# Designing a minibinder for an M67 family peptidase

A tyrosine on one of the target's helices marks the site studied here, with leucines and an arginine further along the same helix. The target is an M67 family peptidase from a Schekmanbacteria bacterium, possibly just one domain of it, and the binder is a 79-residue miniprotein.

Target sequence: MLSIPSSIYDKLIRQLKKEYPYEGCGALLGKDGRVTEIVEFTNIEKSPTSFQCDPYEQLTLLRRLEEEDIDLLCLYHSHPEGECKPSEKDIRLAQFNCYYLIVLLKNLSNPKAGLFSIKDGRYQEEKLVIE

Starting binder: QSKLKGMKNIPLDDKASLDELSDILETIKEGVEEGVTEEELKQYVDENLEGVEDEKLRSWLRAVYFQSIFAMLEKKAQQ

Predicted starting complex, target first:
């Protein structure tokens, strides 16, 4: 289970909408399944057919996590179209031991969010709580 | 192994600097441009991560580098 304060969830949705029609991404940090901080990444590709969130920003975050008493709880990204679930690419790239939050922006006035765990080439839906 | 075609060996440990972490990314980029295969790039990453003893850190670094390899190869294939 992952618990996200509504203020953080709202900020996450605003960022992903700003990136539309490109994919946006970032990380949710905290402890014991409770999110306390959001870190937005920069999409350096900005292509309708591919995306890459800045790996230098990700490396910087990883060094910070080692120095601070805070955990990486969730990685998130948007799907500008398609479905609110991990793609085959998402599953292949899911190397982190954390939650994955997918936000479908097919209808910008009504974003859909799904929380997943991804392991061994498969995914499972997980409980998401917005507080 | 690190003997892969012109790829600079940058053995990492738990205290690797951001500069060393970034040098791996630049080496991967050069490898992609020179036609190194995905499997060879992954092997390069795993070899340079052997010295990272913290399993959580090693897994995170591996994920960043594997994601980067995939993205760079996908971009090259579209050119």
């Amino acid at each position: 289970m992952l618990s996200i304060p509504s203020s953080i969830y709202d900020k996450l949705i605003r960022q992903l909408k700003k990136e539309y029609p490109y994919e946006g991404c970032g990380a949710l940090l905290g402890k014991d399944g409770r999110v306390t901080e959001i870190v937005e990444f920069t999409n350096i590709e900005k292509s309708p057919t591919s995306f890459q969130c800045d790996p230098y920003e990700q490396l910087t975050l990883l060094r910070r996590l080692e120095e601070e008493d805070i955990d990486l709880l969730c990685l998130y990204h948007s799907h500008p179209e398609g479905e609110c679930k991990p793609s085959e690419k998402d599953i292949r790239l899911a190397q982190f031991n954390c939650y994955y939050l997918i936000v479908l922006l097919k209808n910008l006035s009504n974003p859909k969010a799904g929380l997943f765990s991804i392991k061994d080439g498969r995914y499972q839906e997980e409980k998401l709580v917005i507080e | 192994q690190s003997k892969l075609k012109g790829m600079k060996n940058i053995p990492l440990d738990d205290k690797a600097s951001l500069d060393e972490l970034s040098d791996i990314l630049e080496t991967i980029k050069e490898g992609v441009e020179e036609g190194v295969t995905e499997e060879e790039l992954k092997q390069y990453v795993d070899e340079n991560l052997e010295g990272v003893e913290d399993e959580k850190l090693r897994s995170w670094l591996r994920a960043v580098y594997f994601q980067s390899i995939f993205a760079m190869l996908e971009k090259k294939a579209q050119q």

The binder's helix 1 lies against target P55, Y56, L59 and R63, while its helix 3 runs past target L62, L93, Q95 and F96. All structures and changes in binding are computed, not measured. Every substitution is in the binder, and each variant is compared with the parent sequence, the best design up to that point.

## Variant 1

Problem: Would R62Q, F70M and E74Q be a gain or a loss for binding?

Solution: Neither is predicted, and the parent sequence stays. All three lie in helix 3. M70 keeps target L93 but gives up the phenylalanine's contacts with K89 and R92. Q74 rests against target K89 without the former salt bridge, and position 62 loses only a faint touch on Q95. These contacts seem dispensable in this combination.

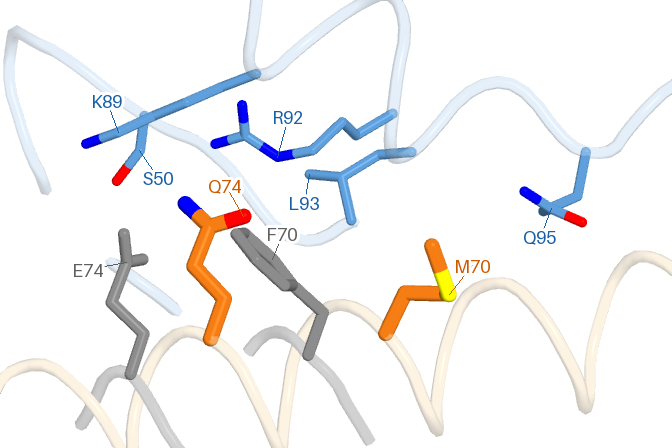
F70M and E74Q near target K89, R92 and L93, with old side chains gray, new ones orange and target residues blue. These views use one predicted model apiece and draw its polar contacts as dashes; the description keeps to bonds found in a majority of the models.

## Variant 2

Problem: Does the L25I, S59K, A63L variant retain less affinity than the parent sequence?

Solution: Yes, far less is predicted, so it is dropped. In helix 1, L25 reaches target P55, Y56 and L59, whereas the beta-branched isoleucine reaches only P55. In helix 3, the new K59 finds no lasting partner, and L63 meets target Q95 and F96 as alanine does. Lost packing and crowding are both possible causes.

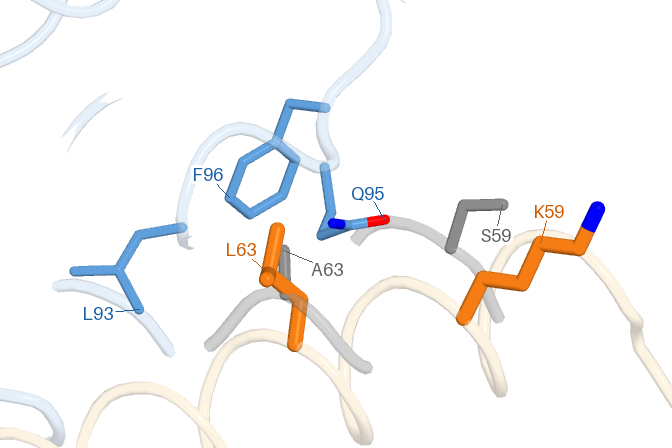
A63L and S59K near target L93, Q95 and F96.

## Variant 3

Problem: Is L57F worth making?

Solution: Probably, yes. A gain in binding is predicted, and F57 enters the parent sequence. At this helix 3 position, leucine lies against target E66, and phenylalanine also reaches L62. The larger ring plausibly covers more nonpolar surface, outweighing binder L21's lost contact with target R63 and binder D14's new proximity to the like-charged E66.

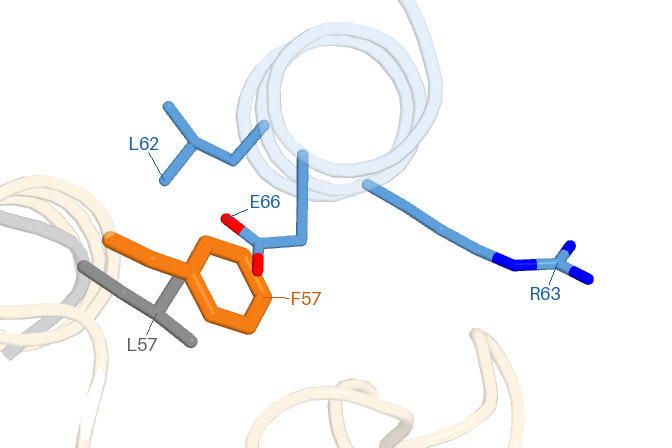
L57F beside target L62, R63 and E66.

## Variant 4

Problem: Should I prioritize S22D, L61K and A63F when choosing binders to make?

Solution: No, predicted binding falls sharply, and the parent sequence stands. D22 in helix 1 gains a hydrogen bond to target Y56, but the binder shifts, and its L25 and E26 lose their contacts with that tyrosine. In helix 3, K61 brings a charge against target L62, while position 63 moves from target Q95 and F96 to L75 and L93. Either the charge or the bulky ring may unseat the helix.

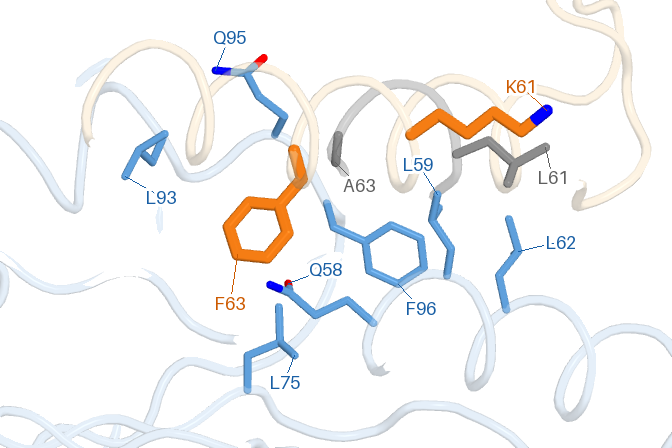
A63F and L61K near target L62, L75, L93 and F96.

## Variant 5

Problem: Do A16Q, L18A and E26A improve complementarity at the interface?

Solution: No, modelled binding is much worse, and none is kept. Loop position 16 only grazes target R63 either way. In helix 1, A18 loses the leucine's packing on target L59, binder L21 also leaves L59, and A26 cannot hydrogen bond to Y56. Uncovering the greasy L59 side chain is a likely contributor.

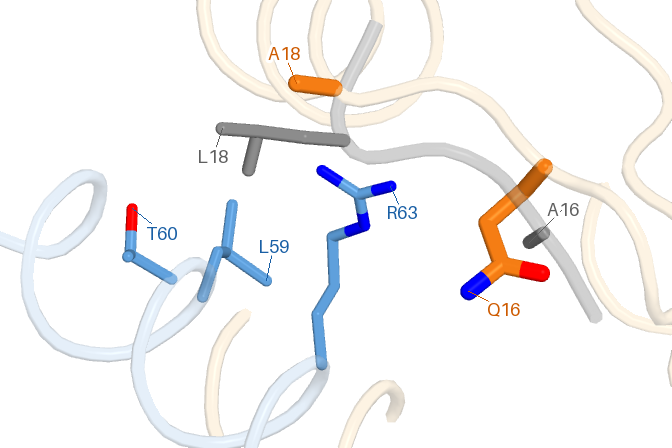
L18A and A16Q near target L59, T60 and R63.

## Variant 6

Problem: Would F70N be a gain or a loss for binding?

Solution: A loss is predicted, so F70 stays. Its ring extends from helix 3 to target K89 and L93, while asparagine holds no stable contact. A short polar side chain appears to be a poor substitute for nonpolar cover on L93.

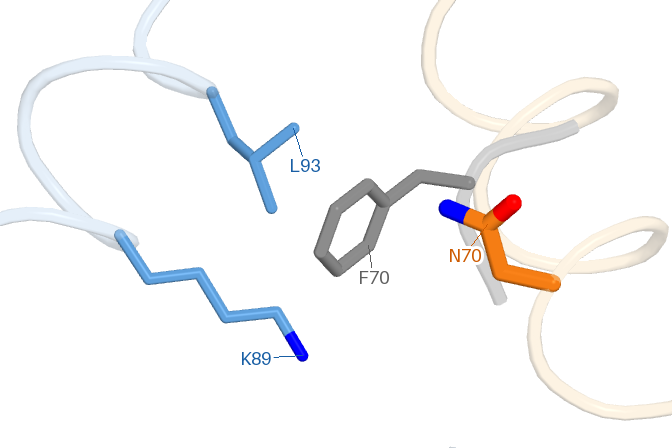
F70N beside target K89 and L93.

## Variant 7

Problem: Does the A16K, L21A, A63D variant retain less affinity than the parent sequence?

Solution: Yes, computed affinity is far lower, and the variant is set aside. K16 in the loop makes no steady contact, and shortening position 21 in helix 1 nearly removes its contact with target L59. D63 in helix 3 trades target Q95 for L93 while staying against F96, a probably costly setting for a charge. The binder shifts, and a new salt bridge from its D19 to target R63 does not compensate.

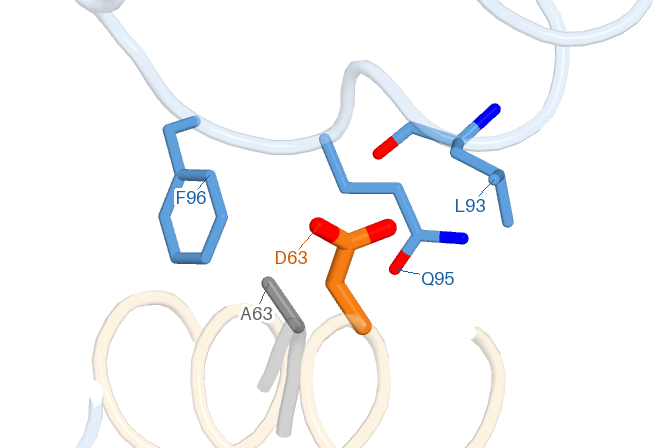
A63D near target L93, Q95 and F96.

## Variant 8

Problem: Is the combination of L18Y, L21Y and A71E worth making?

Solution: Probably not. Binding is predicted to fall steeply, so the parent sequence remains. Both helix 1 tyrosines keep target L59, with Y18 adding Y56 and Y21 hydrogen bonding to R63. E71 in helix 3 keeps target Q52 and adds a salt bridge to K89. These added contacts do not explain the loss.

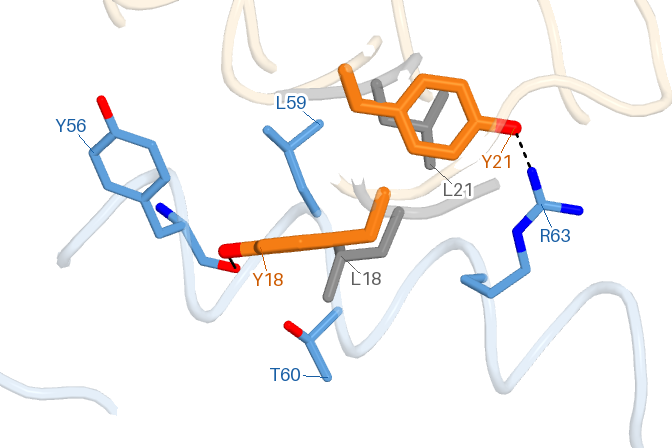
L18Y and L21Y near target Y56, L59 and R63.

## Variant 9

Problem: Should I prioritize D14E?

Solution: There is no particular reason to, since predicted binding is about the same, and D14 stays. This loop aspartate sits near the like-charged target E66. Glutamate lies against E66 and gains a backbone hydrogen bond to target R63, but binder D54 and F70 each lose a contact. The effects may cancel.

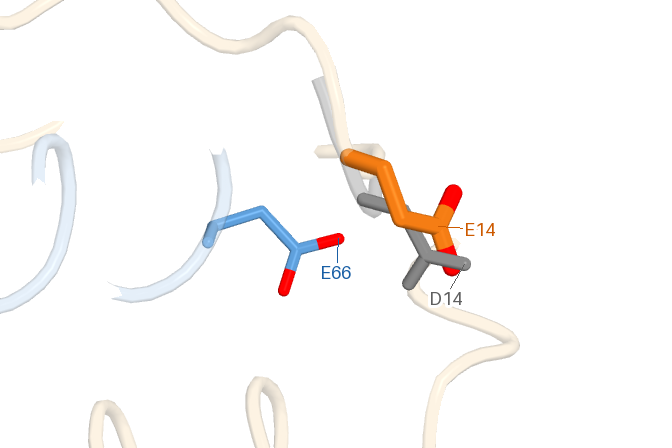
D14E beside target E66.

## Variant 10

Problem: Do D14N, F70L and A71I improve complementarity at the interface?

Solution: Yes, predicted binding improves, and all three are carried forward. N14 removes a negative charge near target E66 and makes a backbone hydrogen bond to R63. In helix 3, L70 releases target K89 but keeps L93, and I71 adds L93 to the alanine's contact with Q52. Binder E74 also gains a salt bridge to target R92. Less repulsion and fuller packing may both help.

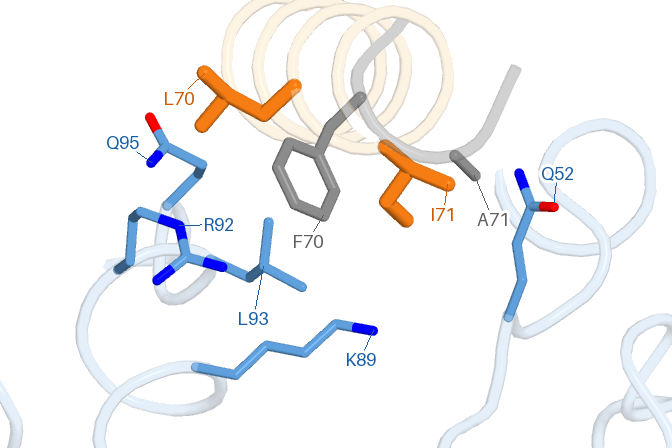
F70L and A71I near target Q52, K89 and L93.

## Variant 11

Problem: Would S17T be a gain or a loss for binding?

Solution: Neither is expected, and S17 is retained. Serine and threonine alike make no persistent target contact from this loop position, so the extra methyl group presumably has little to act on.

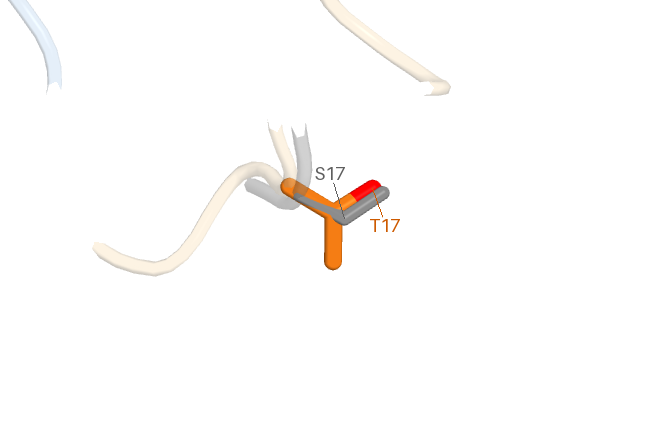
S17T, with no target residue close enough to be drawn.

## Variant 12

Problem: Does the L18V, S22N, W60N variant retain less affinity than the parent sequence?

Solution: No, it is predicted to hold more, and it becomes the parent sequence. In helix 1, position 18 moves from target L59 to R63, and position 22 stays on Y56. In helix 3, N60 keeps target L62 but gives up the tryptophan's L65 and L72, while binder L61 settles onto L62. Removing bulk may let the helix seat better, though no substitution is tested alone.

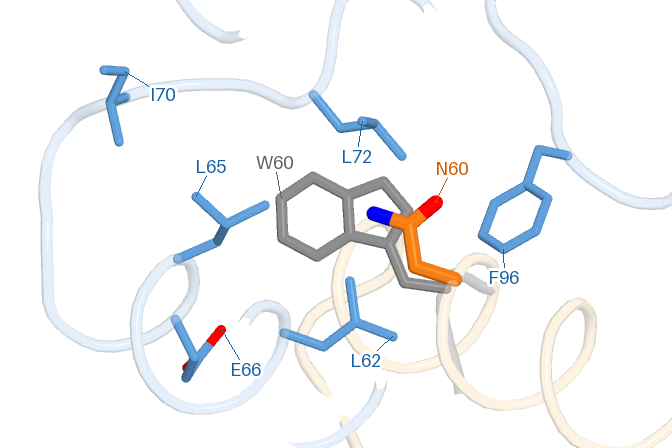
W60N near target L62, L65 and L72.

## Variant 13

Problem: Is the combination of V18L, K56E and A63N worth making?

Solution: Probably not. A drop in binding is predicted, and the variant is discarded. L18 in helix 1 leaves target R63 for L59 and T60. In helix 3, N63 keeps the alanine's contacts and adds a hydrogen bond to the target Q95 backbone, but K56E breaks the salt bridge to target D71. That charge reversal is one reasonable suspect.

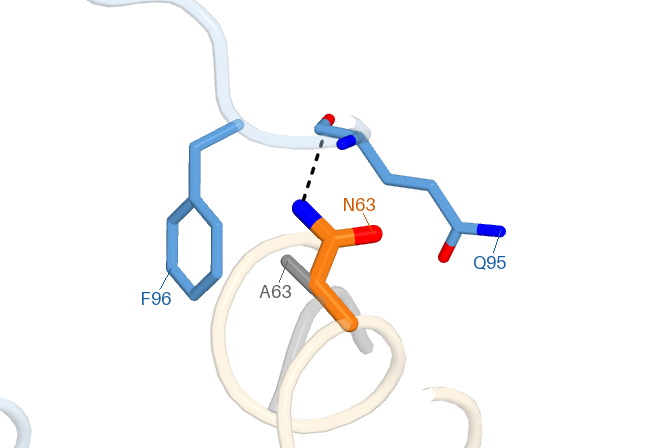
A63N beside target Q95 and F96.

## Variant 14

Problem: Should I prioritize N14H, N60F and Y65L?

Solution: No, modelled binding falls a long way, so the parent sequence is unchanged. H14 loses the loop's backbone hydrogen bond to target R63. In helix 3, F60 spreads from target L62 to Q58, L65, L72 and F96, but L65 on the binder loses the tyrosine's contact with target L59. Binder L25 leaves L59 too, so the wider contact at position 60 may come at the expense of packing there.

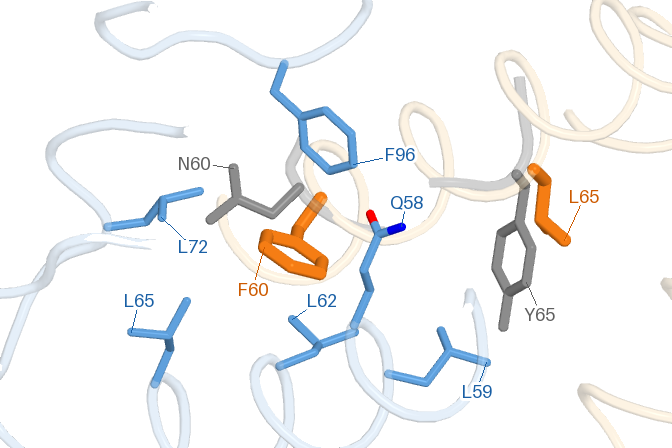
N60F and Y65L near target L59, L62, L72 and F96.

## Variant 15

Problem: Does E26H improve complementarity at the interface?

Solution: No, computed binding is essentially unchanged, and E26 stays. This helix 1 glutamate lies against target Y56 and hydrogen bonds to it, whereas histidine only brushes the ring. The hydrogen bond seems to contribute little, perhaps because water can replace it.

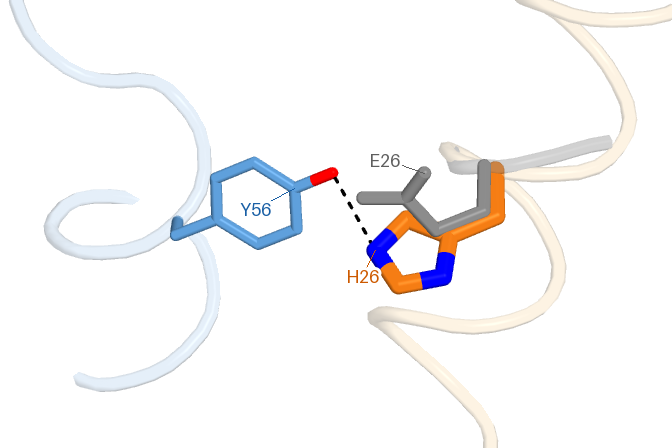
E26H beside target Y56.

## Variant 16

Problem: Would Y65R, F66L and I71T be a gain or a loss for binding?

Solution: A large loss is predicted, and none is adopted. All lie in helix 3. R65 loses the tyrosine's contact with target L59, T71 keeps Q52 but loses L93, and L66 meets Q95 as phenylalanine does. Weaker nonpolar cover on the two target leucines is a plausible cause.

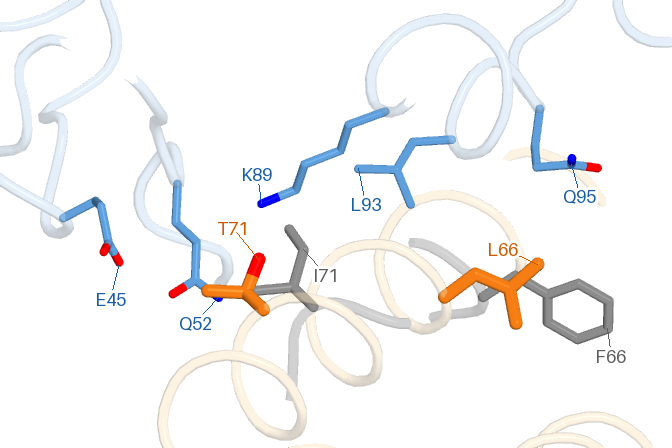
I71T and F66L near target Q52, L93 and Q95.

## Variant 17

Problem: Does the D54E, Q67N, L70M variant retain less affinity than the parent sequence?

Solution: No, predicted affinity is about equal, and the parent sequence is kept. Loop position 54 remains an acid against target E66. In helix 3, N67 preserves the hydrogen bond to the target L93 backbone, and M70 still covers L93. Both now touch target Q95, while binder F66 leaves it. These conservative changes appear to preserve the useful chemistry.

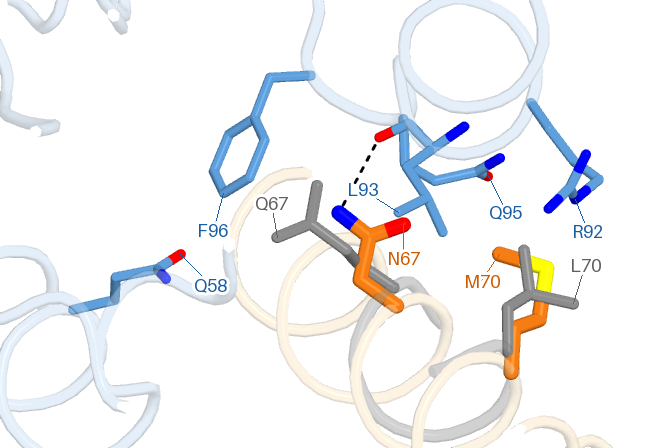
Q67N and L70M near target L93 and Q95.

## Variant 18

Problem: Is the combination of L61M, S68D and E74Q worth making?

Solution: Probably not. Weaker binding is predicted, so it is not carried forward. Along helix 3, M61 loosens the leucine's contact with target L62, and D68 moves closer to target P55 and hydrogen bonds to Q52. Q74 replaces salt bridges to target K89 and R92 with a hydrogen bond to R92. That may contribute, but E74Q is also part of the neutral variant 1, so the cause is uncertain.

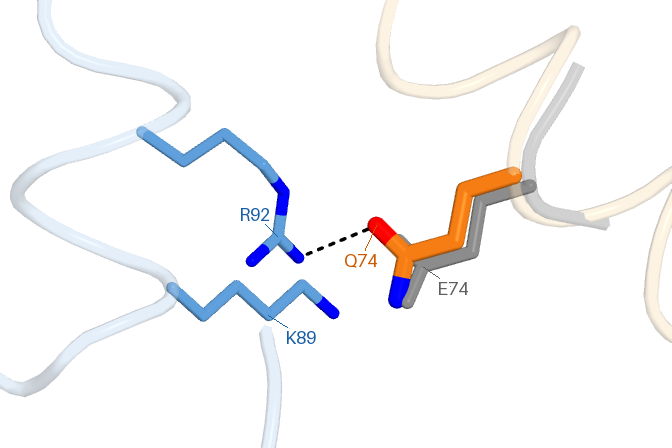
E74Q beside target K89 and R92.

## What the predictions favor

The best design is variant 12, which carries D14N, L18V, S22N, L57F, W60N, F70L and A71I. Its modelled interface is confident, and its predicted binding is far better than the starting binder's.

Final binder: QSKLKGMKNIPLDNKASVDELNDILETIKEGVEEGVTEEELKQYVDENLEGVEDEKFRSNLRAVYFQSILIMLEKKAQQ

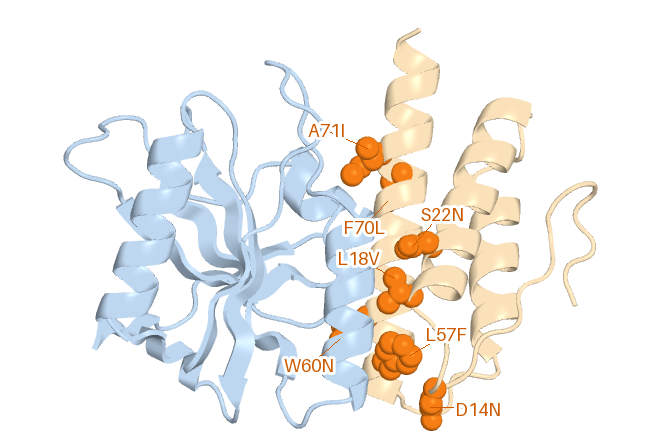
The whole final complex, with the target pale blue, the binder pale orange and side chains that differ from the start as orange spheres.

The predictions favor nonpolar cover on three target leucines. Binder L21, L25 and Y65 cover L59, binder F57 and L61 cover L62, and binder L70 and I71 cover L93. Single substitutions give the clearest support: phenylalanine beats leucine at binder position 57, and asparagine is worse than phenylalanine at 70. Leucine or methionine also appears to suit position 70.

Around this core, the favored design has neutral N14 near target R63, compact V18 and N60, and an amide at 67 that hydrogen bonds to the target L93 backbone. Binder K56 pairs with target D71, E74 with K89 and R92, and K75 with E45, although their separate contributions are unknown. Binder positions 17 and 26 tolerate the substitutions tried.

The predictions argue against enlarging binder A63, shrinking or adding tyrosines at 18 and 21 as in variants 5, 7 and 8, replacing Y65, and reversing the charge of K56. Each of these occurs only alongside other substitutions, so they are cautions, and extra contacts alone do not guarantee better predicted binding.